A nanobody against the release factor methyltransferase of Buchnera aphidicola

A tyrosine on a surface loop was the landmark of this site, with a strand on one side and a helix bearing glutamates nearby. It belonged to our target, the peptide chain release factor N(5)-glutamine methyltransferase of Buchnera aphidicola. Every structure and outcome here came from computation, and none from an experiment.

The target sequence: MLNRRILCEPIAYLIKKKEFWSLPLTVSPFTFIPRPETEILIEIIQSMFNNNSKFQILDLGTGSGAVALSLASILPNSYIIGVDNSHEAIKIAKINAEKLLIKNVFFKFSNWFSSLKNISFNIIVSNPPYIDVEDFQNLESDIFFEPYSALVSSEKGYFDIKNIIQNSQKHLLNEGWLLIEHGSTQKKFINEFMKFNNFKNVHSYKDYQGFYRVTIGQKK

The starting nanobody: QVQLVESGGGLVQAGGSLRLSCAASGFTYRKVVMRWYRQAPGKEREWVAAIRLLGGSTYYADSVKGRFTISRDNAKNTVYLQMNSLKPEDTAVYYCNVYTFEEPVSDEDYWGQGTQVTVSA

Co-folded model of the target and the binder:
Amino acid sequence: MLNRRILCEPIAYLIKKKEFWSLPLTVSPFTFIPRPETEILIEIIQSMFNNNSKFQILDLGTGSGAVALSLASILPNSYIIGVDNSHEAIKIAKINAEKLLIKNVFFKFSNWFSSLKNISFNIIVSNPPYIDVEDFQNLESDIFFEPYSALVSSEKGYFDIKNIIQNSQKHLLNEGWLLIEHGSTQKKFINEFMKFNNFKNVHSYKDYQGFYRVTIGQKK
Amino acid sequence: QVQLVESGGGLVQAGGSLRLSCAASGFTYRKVVMRWYRQAPGKEREWVAAIRLLGGSTYYADSVKGRFTISRDNAKNTVYLQMNSLKPEDTAVYYCNVYTFEEPVSDEDYWGQGTQVTVSA
Repeated sequence: MLNRRILCEPIAYLIKKKEFWSLPLTVSPFTFIPRPETEILIEIIQSMFNNNSKFQILDLGTGSGAVALSLASILPNSYIIGVDNSHEAIKIAKINAEKLLIKNVFFKFSNWFSSLKNISFNIIVSNPPYIDVEDFQNLESDIFFEPYSALVSSEKGYFDIKNIIQNSQKHLLNEGWLLIEHGSTQKKFINEFMKFNNFKNVHSYKDYQGFYRVTIGQKK
Repeated sequence: QVQLVESGGGLVQAGGSLRLSCAASGFTYRKVVMRWYRQAPGKEREWVAAIRLLGGSTYYADSVKGRFTISRDNAKNTVYLQMNSLKPEDTAVYYCNVYTFEEPVSDEDYWGQGTQVTVSA
């Protein structure tokens, strides 16, 4: 364990655990390690809606299930579907749901919306890959132990974000919300792209350090 | 009207300690995150520490980690910054910030006026 830490392997992978929204989560090298900044997605939803709400919610790119399980815990009358294109991530997410005794969640394999034909949601959330390929090589060494596909997106970090924004409209119920985590410099583009794709009430929120981190939009 | 008033600044020798306070008044919004920032002369304002309202999670800039401690007293609507092992590089005006989510969809930053901290060699 010490030798792996000297090689800069993340502590969360050494102990196979990470806390997110006070939930103890199992993690592995096949899953992105949940970040404190991502908790902003949970805080926004908690501030917008009554805890008794009966929503159908989609978590796109669920990884270890961190966001989906947190939403399930704060919205016990809602139903959360978490999807990921990694079978290993889905396995870890299911283990976490069982260990936490969270029942109002379902995890399945999907490449974004590919397995969700004719299913619509009140809320879609995502923490997608958004790192530019050119910026990736300048990151700290322990991030290289995490899955590349969970971190990096083509088109200067925008490919996956664009895909999600464009395709969420047909998977949202009327007046439904899309919430996306992104990099601090991506706010302006994402705001404009949501508006171009017929979202209203578009707004961006800051993280604990004051950097823009999440943008939301409402289906017209 | 929301007001944030910082206090506890002053002149201290390197290696010394200070405790800053940020008292909130006129506050009508649900608090999400309370933060400290600092600004040295001729530099941009930089984030120092944050404390989440729910759960009490704390976050620190690398330059102060292990030396500074953020805490709160919810009964008094007050946030504290305990600054130990102070260095001349910590010399700055220290600002309190409250970041809140407003309903239905918005956010707000509220800033104090700042308190001067000067660390002599």

Numbering ran sequentially along each chain, with no antibody scheme. At the outset, the binder's Val33, Arg35, Trp47, Arg52 and Tyr59 surrounded that landmark, the target's Tyr208. The binder's CDR3 reached across the helix and along the strand. Each round mutated the best design so far, the incumbent.

1. With V33L, in CDR1, predicted binding moved upward. Like the valine, the leucine rested against the target's Tyr208, and its longer hydrophobic side chain may have fitted the ring better. Elsewhere, binder Phe101 reached target Ile40, while binder Val105 exchanged target Ile216 for Asn201. This became the incumbent.

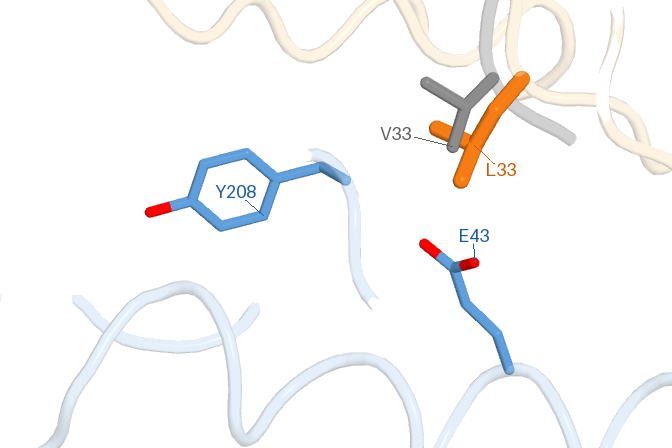
V33L beside target Glu43 and Tyr208, with the old side chain gray, the new one orange and target residues blue. Dashes in these pictures mark polar contacts in a single prediction; only those that persist from model to model count as bonds in the text.

2. For L33S/R52S/V105P, the computed verdict was strongly destabilizing. Ser33 only grazed the target's Tyr208, and Ser52 in CDR2 gave up the arginine's salt bridge to target Glu43. In CDR3, Pro105 made a backbone hydrogen bond to target His203 but left Trp177 and Asn201. Any of these losses could have mattered, and the incumbent stayed.

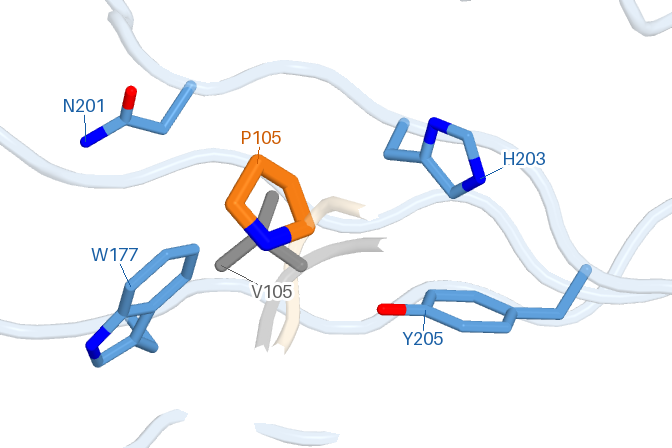
V105P with target Trp177, Asn201, His203 and Tyr205.

3. With Y59I/F101V/D107R installed, the nanobody was predicted to be a far inferior binder. It had no reliable placement, so I could read only what had been removed. Tyr59 had touched the target's Pro36, Glu39 and Tyr208, Phe101 had lain between the target's helix and Tyr205, and Asp107 had hydrogen-bonded to target His203. The variant was dropped.

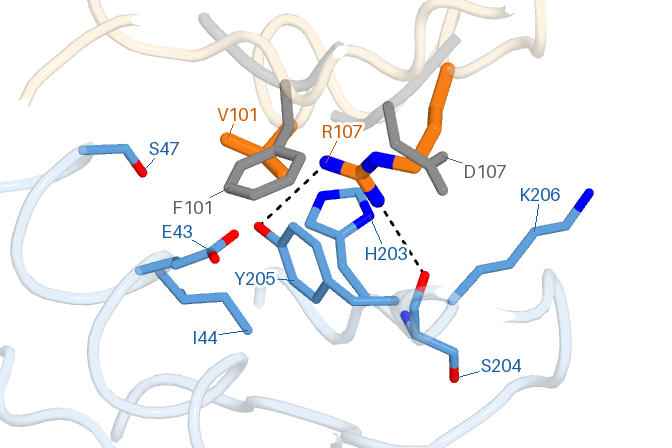
F101V/D107R near target Glu43, Ile44, Ser47, His203 and Tyr205.

4. The K31H/R52W/Y99K mutations severely compromised predicted affinity, leaving the binding geometry uncertain. Lys31 had merely brushed the target's helix. However, tryptophan could not reproduce Arg52's salt bridge to target Glu43, and Lys99 put a positive charge where a tyrosine had lain against target Lys206. Those seemed the likelier causes. The incumbent held.

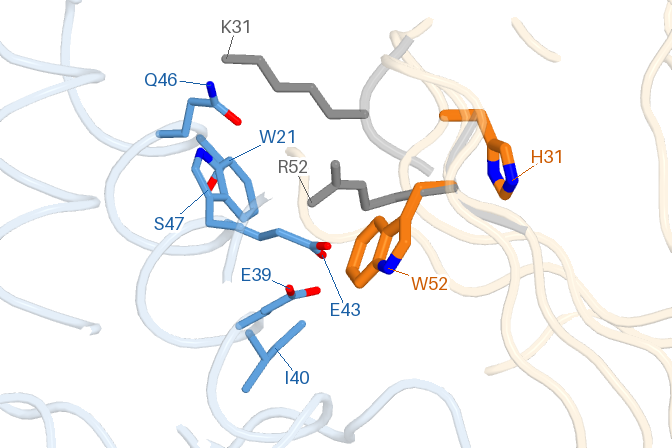
K31H/R52W, laid onto the earlier design's pose, near target Glu39, Glu43, Gln46 and Ser47.

5. After Y99R/V105I/D107S, all in CDR3, modelled binding fell steeply, with no dependable pose. The original residues had held the target's strand, Tyr99 at Lys206, Val105 at His203, and Asp107 at His203 and Tyr205. Arginine beside the target's lysine might have been repelled, but I could not separate that from its companions. Nothing was kept.

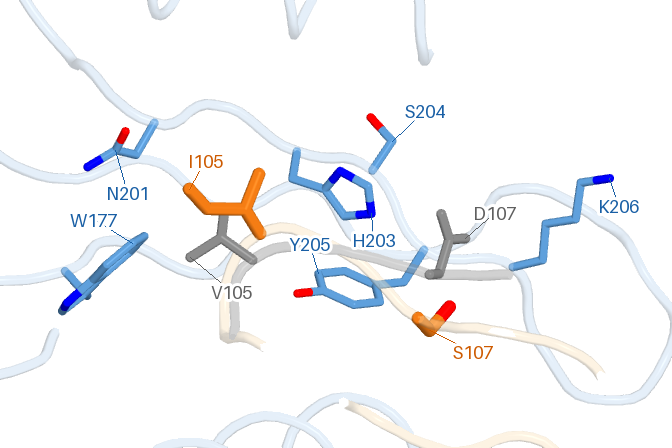
V105I/D107S near target Trp177, Asn201, His203 and Tyr205.

6. R35K, in CDR1, was computed to destabilize binding. Arginine had hydrogen-bonded to the backbone of the target's Asp207 and Tyr208. Lysine kept the Asp207 bond and leaned on Tyr208, but lost the bond to that residue's backbone. Since the charge was unchanged, the broad guanidinium group was probably what suited this loop. Arg35 stayed.

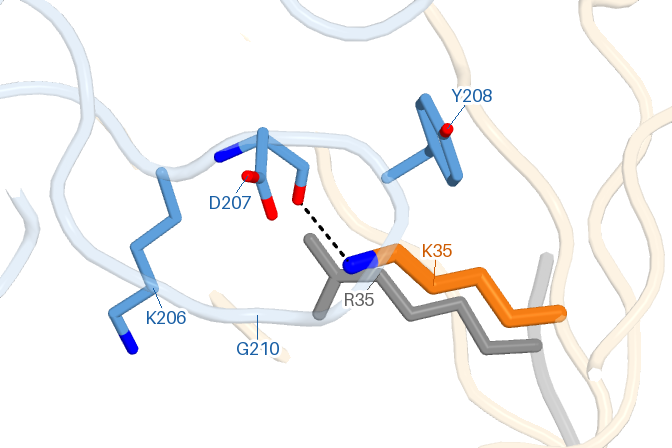
R35K beside target Asp207 and Tyr208.

7. With Y99A/F101I in place, we expected a much weaker binder, and its position on the target was unresolved. Alanine removed the ring and hydroxyl with which Tyr99 could pack against target Lys206 and bond to its backbone. Isoleucine kept position 101 hydrophobic but lacked the flat ring that had spanned target Ile40, Ile44 and Tyr205. The incumbent kept both aromatics.

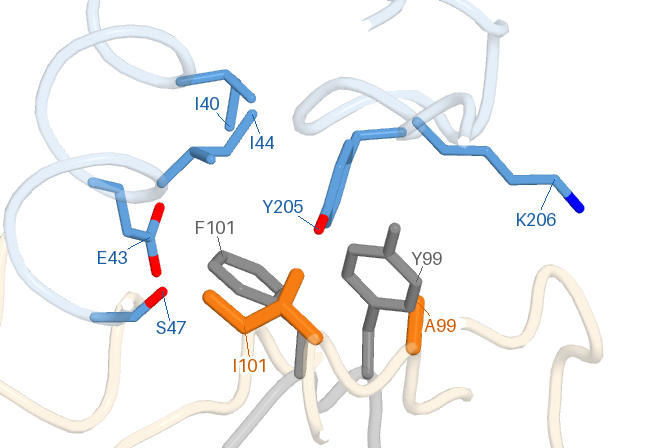
Y99A/F101I near target Ile40, Ile44, Tyr205 and Lys206.

8. The R35L/A50V mutations cut predicted affinity sharply. Both Leu35 and Val50, in CDR2, pressed against the target's Tyr208, but the arginine's backbone hydrogen bonds were gone. So was the bond from the binder's framework Tyr37 to the backbone of target Gln209. Hydrophobic contact apparently could not replace that polar network, and the pair was discarded.

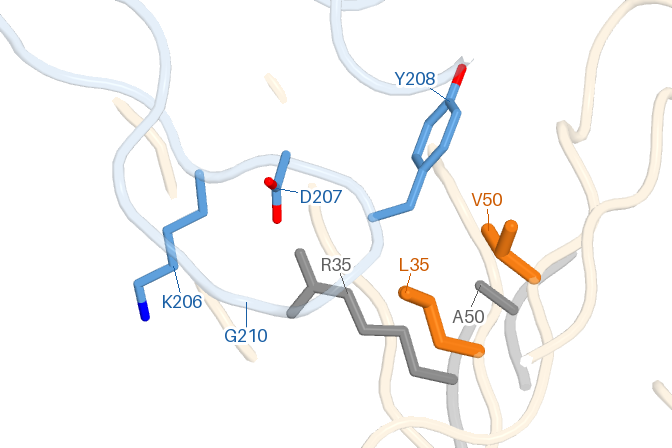
R35L/A50V beside target Asp207 and Tyr208.

9. With Y29H/L53P/G55S, in CDR1 and CDR2, computed binding rose. None of these positions touched the target consistently, before or after. However, binder Arg30 gained a salt bridge to target Glu43, and binder Val32 settled against the same glutamate. The loops may have been repositioned, though no single mutation could be credited. All were carried into the new incumbent.

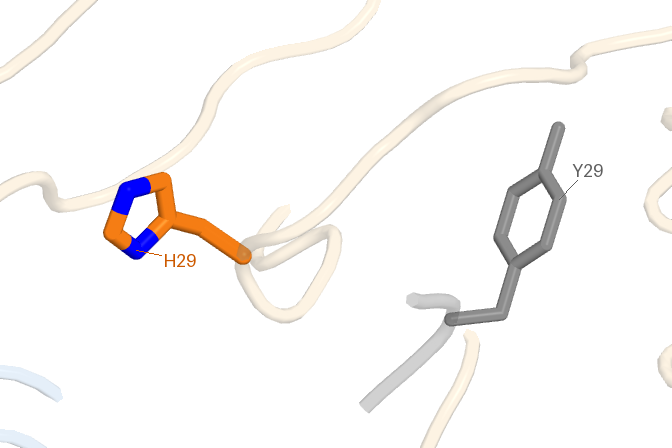
Y29H, with the old binder laid onto the new pose and no target residue close enough to draw.

10. For E103R, in CDR3, the prediction was heavy destabilization. The glutamate had made no lasting contact, whereas arginine reached the target's Met48 and Trp177. Meanwhile, binder Arg30 and Val32 lost target Glu43, and binder Arg35 lost its bond to the target's Tyr208 backbone. The new contact may have shifted the whole nanobody. Glu103 was retained.

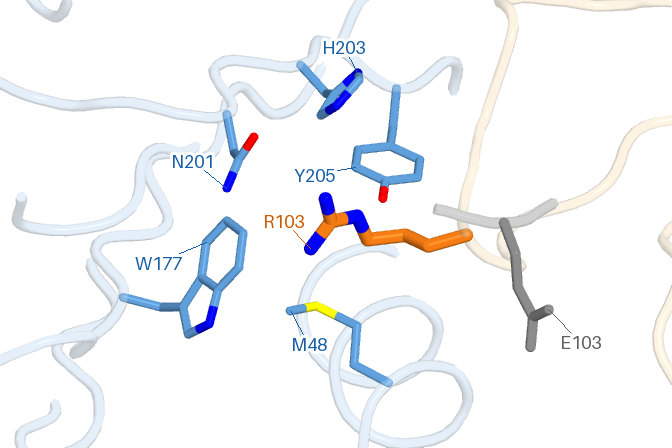
E103R near target Met48 and Trp177.

11. Carrying Y99T/F101T/D107Y, the nanobody was modelled as a far poorer binder, with no trustworthy pose. Small threonines replaced the rings that had covered the target's Lys206, helix and Tyr205, while a bulky tyrosine replaced the aspartate bonded to target His203. The damage could not be apportioned, and the incumbent remained.

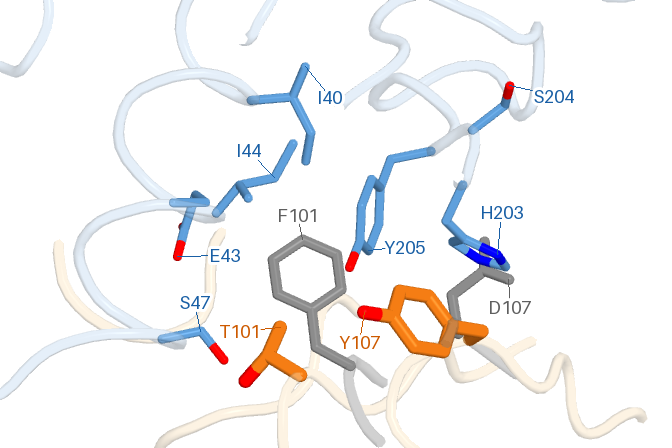
Y99T/F101T/D107Y's changes at 101 and 107, laid onto the earlier design's pose, near target Ile44, His203 and Tyr205.

12. The L54D/Y99L/V105A mutations greatly reduced expected affinity, and no clear binding mode emerged. Leu54 had scarcely reached target Gln46. Leucine at 99 had no hydroxyl to offer the target's Lys206 backbone, and alanine at 105 had less surface for target Trp177, His203 and Ile216. I suspected the CDR3 changes, without proof. The variant was set aside.

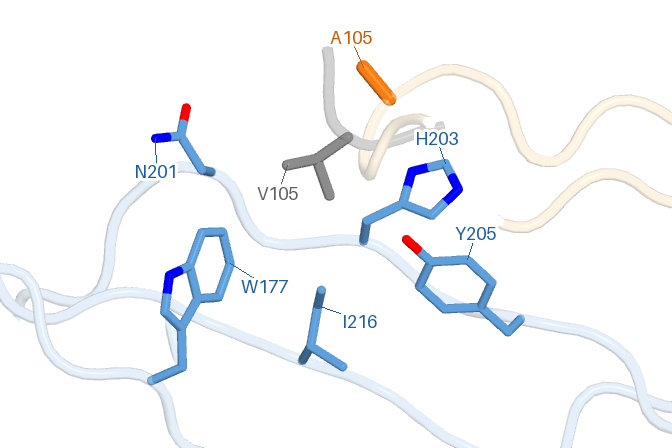
V105A near target Trp177, His203 and Ile216.

13. After P104V, predicted binding dropped a long way. Neither residue at this CDR3 position held a stable contact, yet binder Arg30 and Val32 lost their hold on target Glu43. Local contacts did not explain this; perhaps proline's constrained backbone had set the loop's shape. Pro104 stayed.

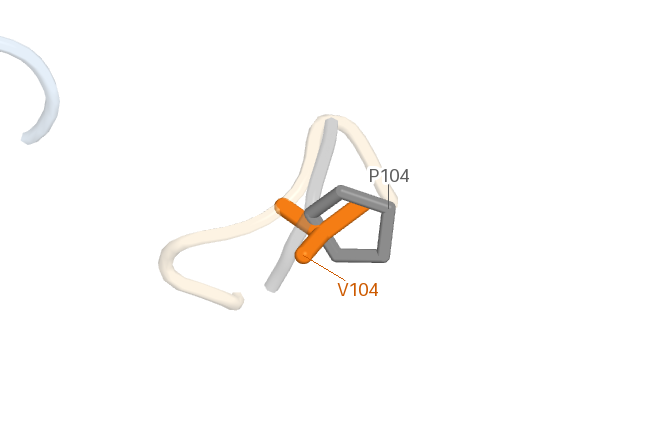
P104V, with no target residue close enough to draw.

14. M34E/E102P, in CDR1 and CDR3, was computed to stabilize binding. Neither position engaged the target steadily in either design, and the contact gained was between binder Leu54 and target Trp21. Proline might have stiffened CDR3, but the contacts offered little explanation and neither mutation was tried alone. The pair entered the incumbent.

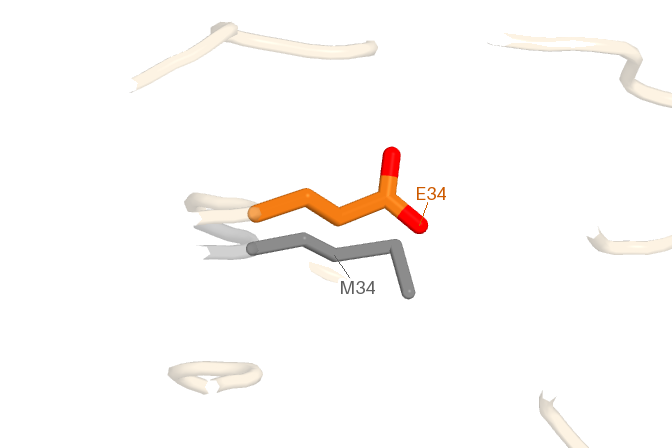
M34E, with no target residue close enough to draw.

15. With D107I installed, the prediction was a greatly inferior binder. Aspartate had hydrogen-bonded to the target's His203 and lain against Tyr205, while isoleucine kept no lasting contact. Binder Val105 also came away from target Trp177 and His203, and binder Leu54 from target Trp21. This lone mutation suggested that the aspartate anchored its stretch of CDR3, and it was retained.

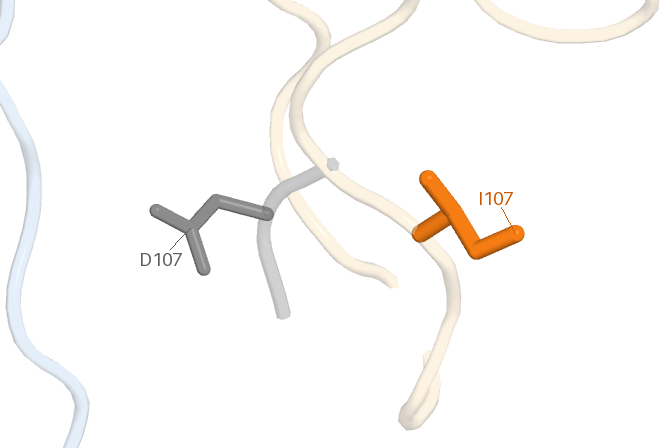
D107I, with the old binder laid onto the new pose and no target residue close enough to draw.

16. The R35Q/L54P mutations badly compromised modelled affinity. Glutamine, polar but shorter and neutral, hardly reached the target's Tyr208 and lost the arginine's backbone bonds. Pro54 left target Trp21, and binder Tyr37 lost its bond to target Gln209. This fitted the earlier results at position 35, although the proline could have contributed. The incumbent stood.

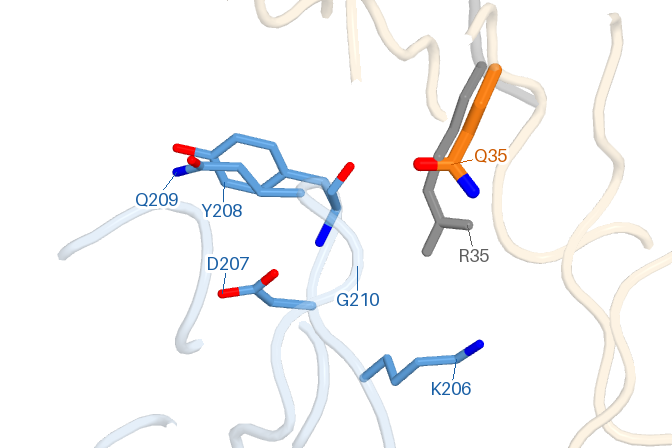
R35Q near target Asp207, Tyr208 and Gln209.

17. With L54G/S55V, in CDR2, predicted binding moved neither up nor down to any clear degree. Glycine gave up the target's Trp21, but Val55 took over that contact, where serine had only skimmed target Ser22. Binder Arg30 also gained hydrogen bonds to the target's helix. One hydrophobic neighbor seemed to substitute for the other, and the incumbent was unchanged.

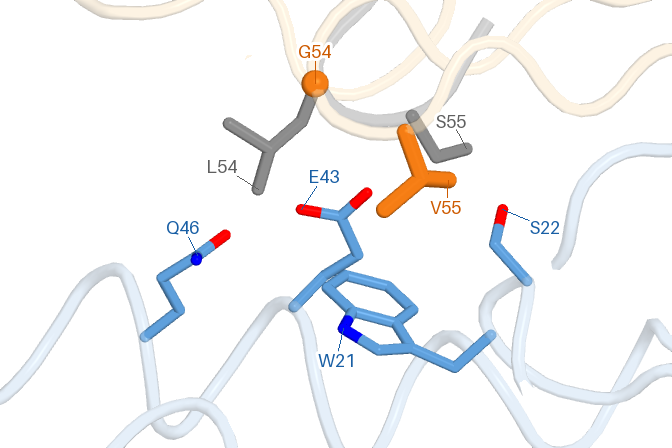
L54G/S55V near target Trp21 and Ser22.

The best design was the one from round 14, carrying Y29H/V33L/M34E/L53P/G55S/E102P. It was predicted to bind far better than the start, with a confidently modelled interface.

Its sequence: QVQLVESGGGLVQAGGSLRLSCAASGFTHRKVLERWYRQAPGKEREWVAAIRPLSGSTYYADSVKGRFTISRDNAKNTVYLQMNSLKPEDTAVYYCNVYTFPEPVSDEDYWGQGTQVTVSA

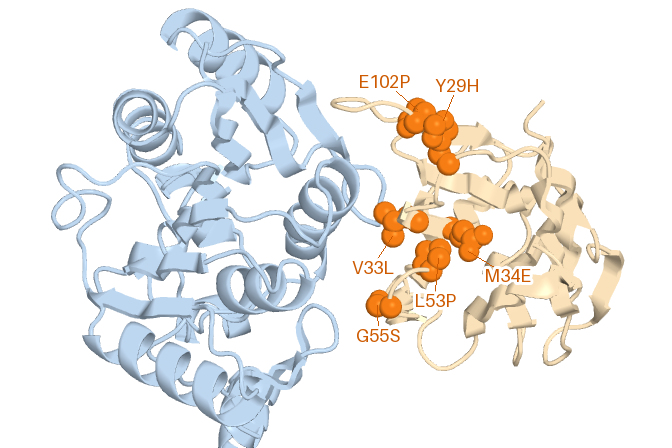
The final complex, with the target pale blue, the binder pale orange and side chains that differ from the start as orange spheres.

So what did this target want? At its Tyr208 loop, the predictions favored leucine at binder position 33 against the ring and arginine at 35 bonded to the backbone, with Tyr37, Trp47 and Tyr59 around them. At its acidic helix, the favored design placed Arg30 and Arg52 against the glutamates. Along its strand, the predictions favored Asp107 at His203, accompanied by hydrophobic Val105 near Trp177 and Asp109 paired with target Lys206. They also favored keeping the binder's aromatic Tyr99 and Phe101, although these, like Arg52 and Val105, were only ever changed alongside other residues. A hydrophobic side chain at binder position 54 or 55 could serve the target's Trp21.

The predictions argued against replacing the binder's Arg35, even with lysine, and against isoleucine at 107, arginine at 103 or valine for Pro104. They favored preserving the polar anchors, refining the packing at Tyr208, and exploring nearby loop positions, remembering that a residue could matter without touching the target.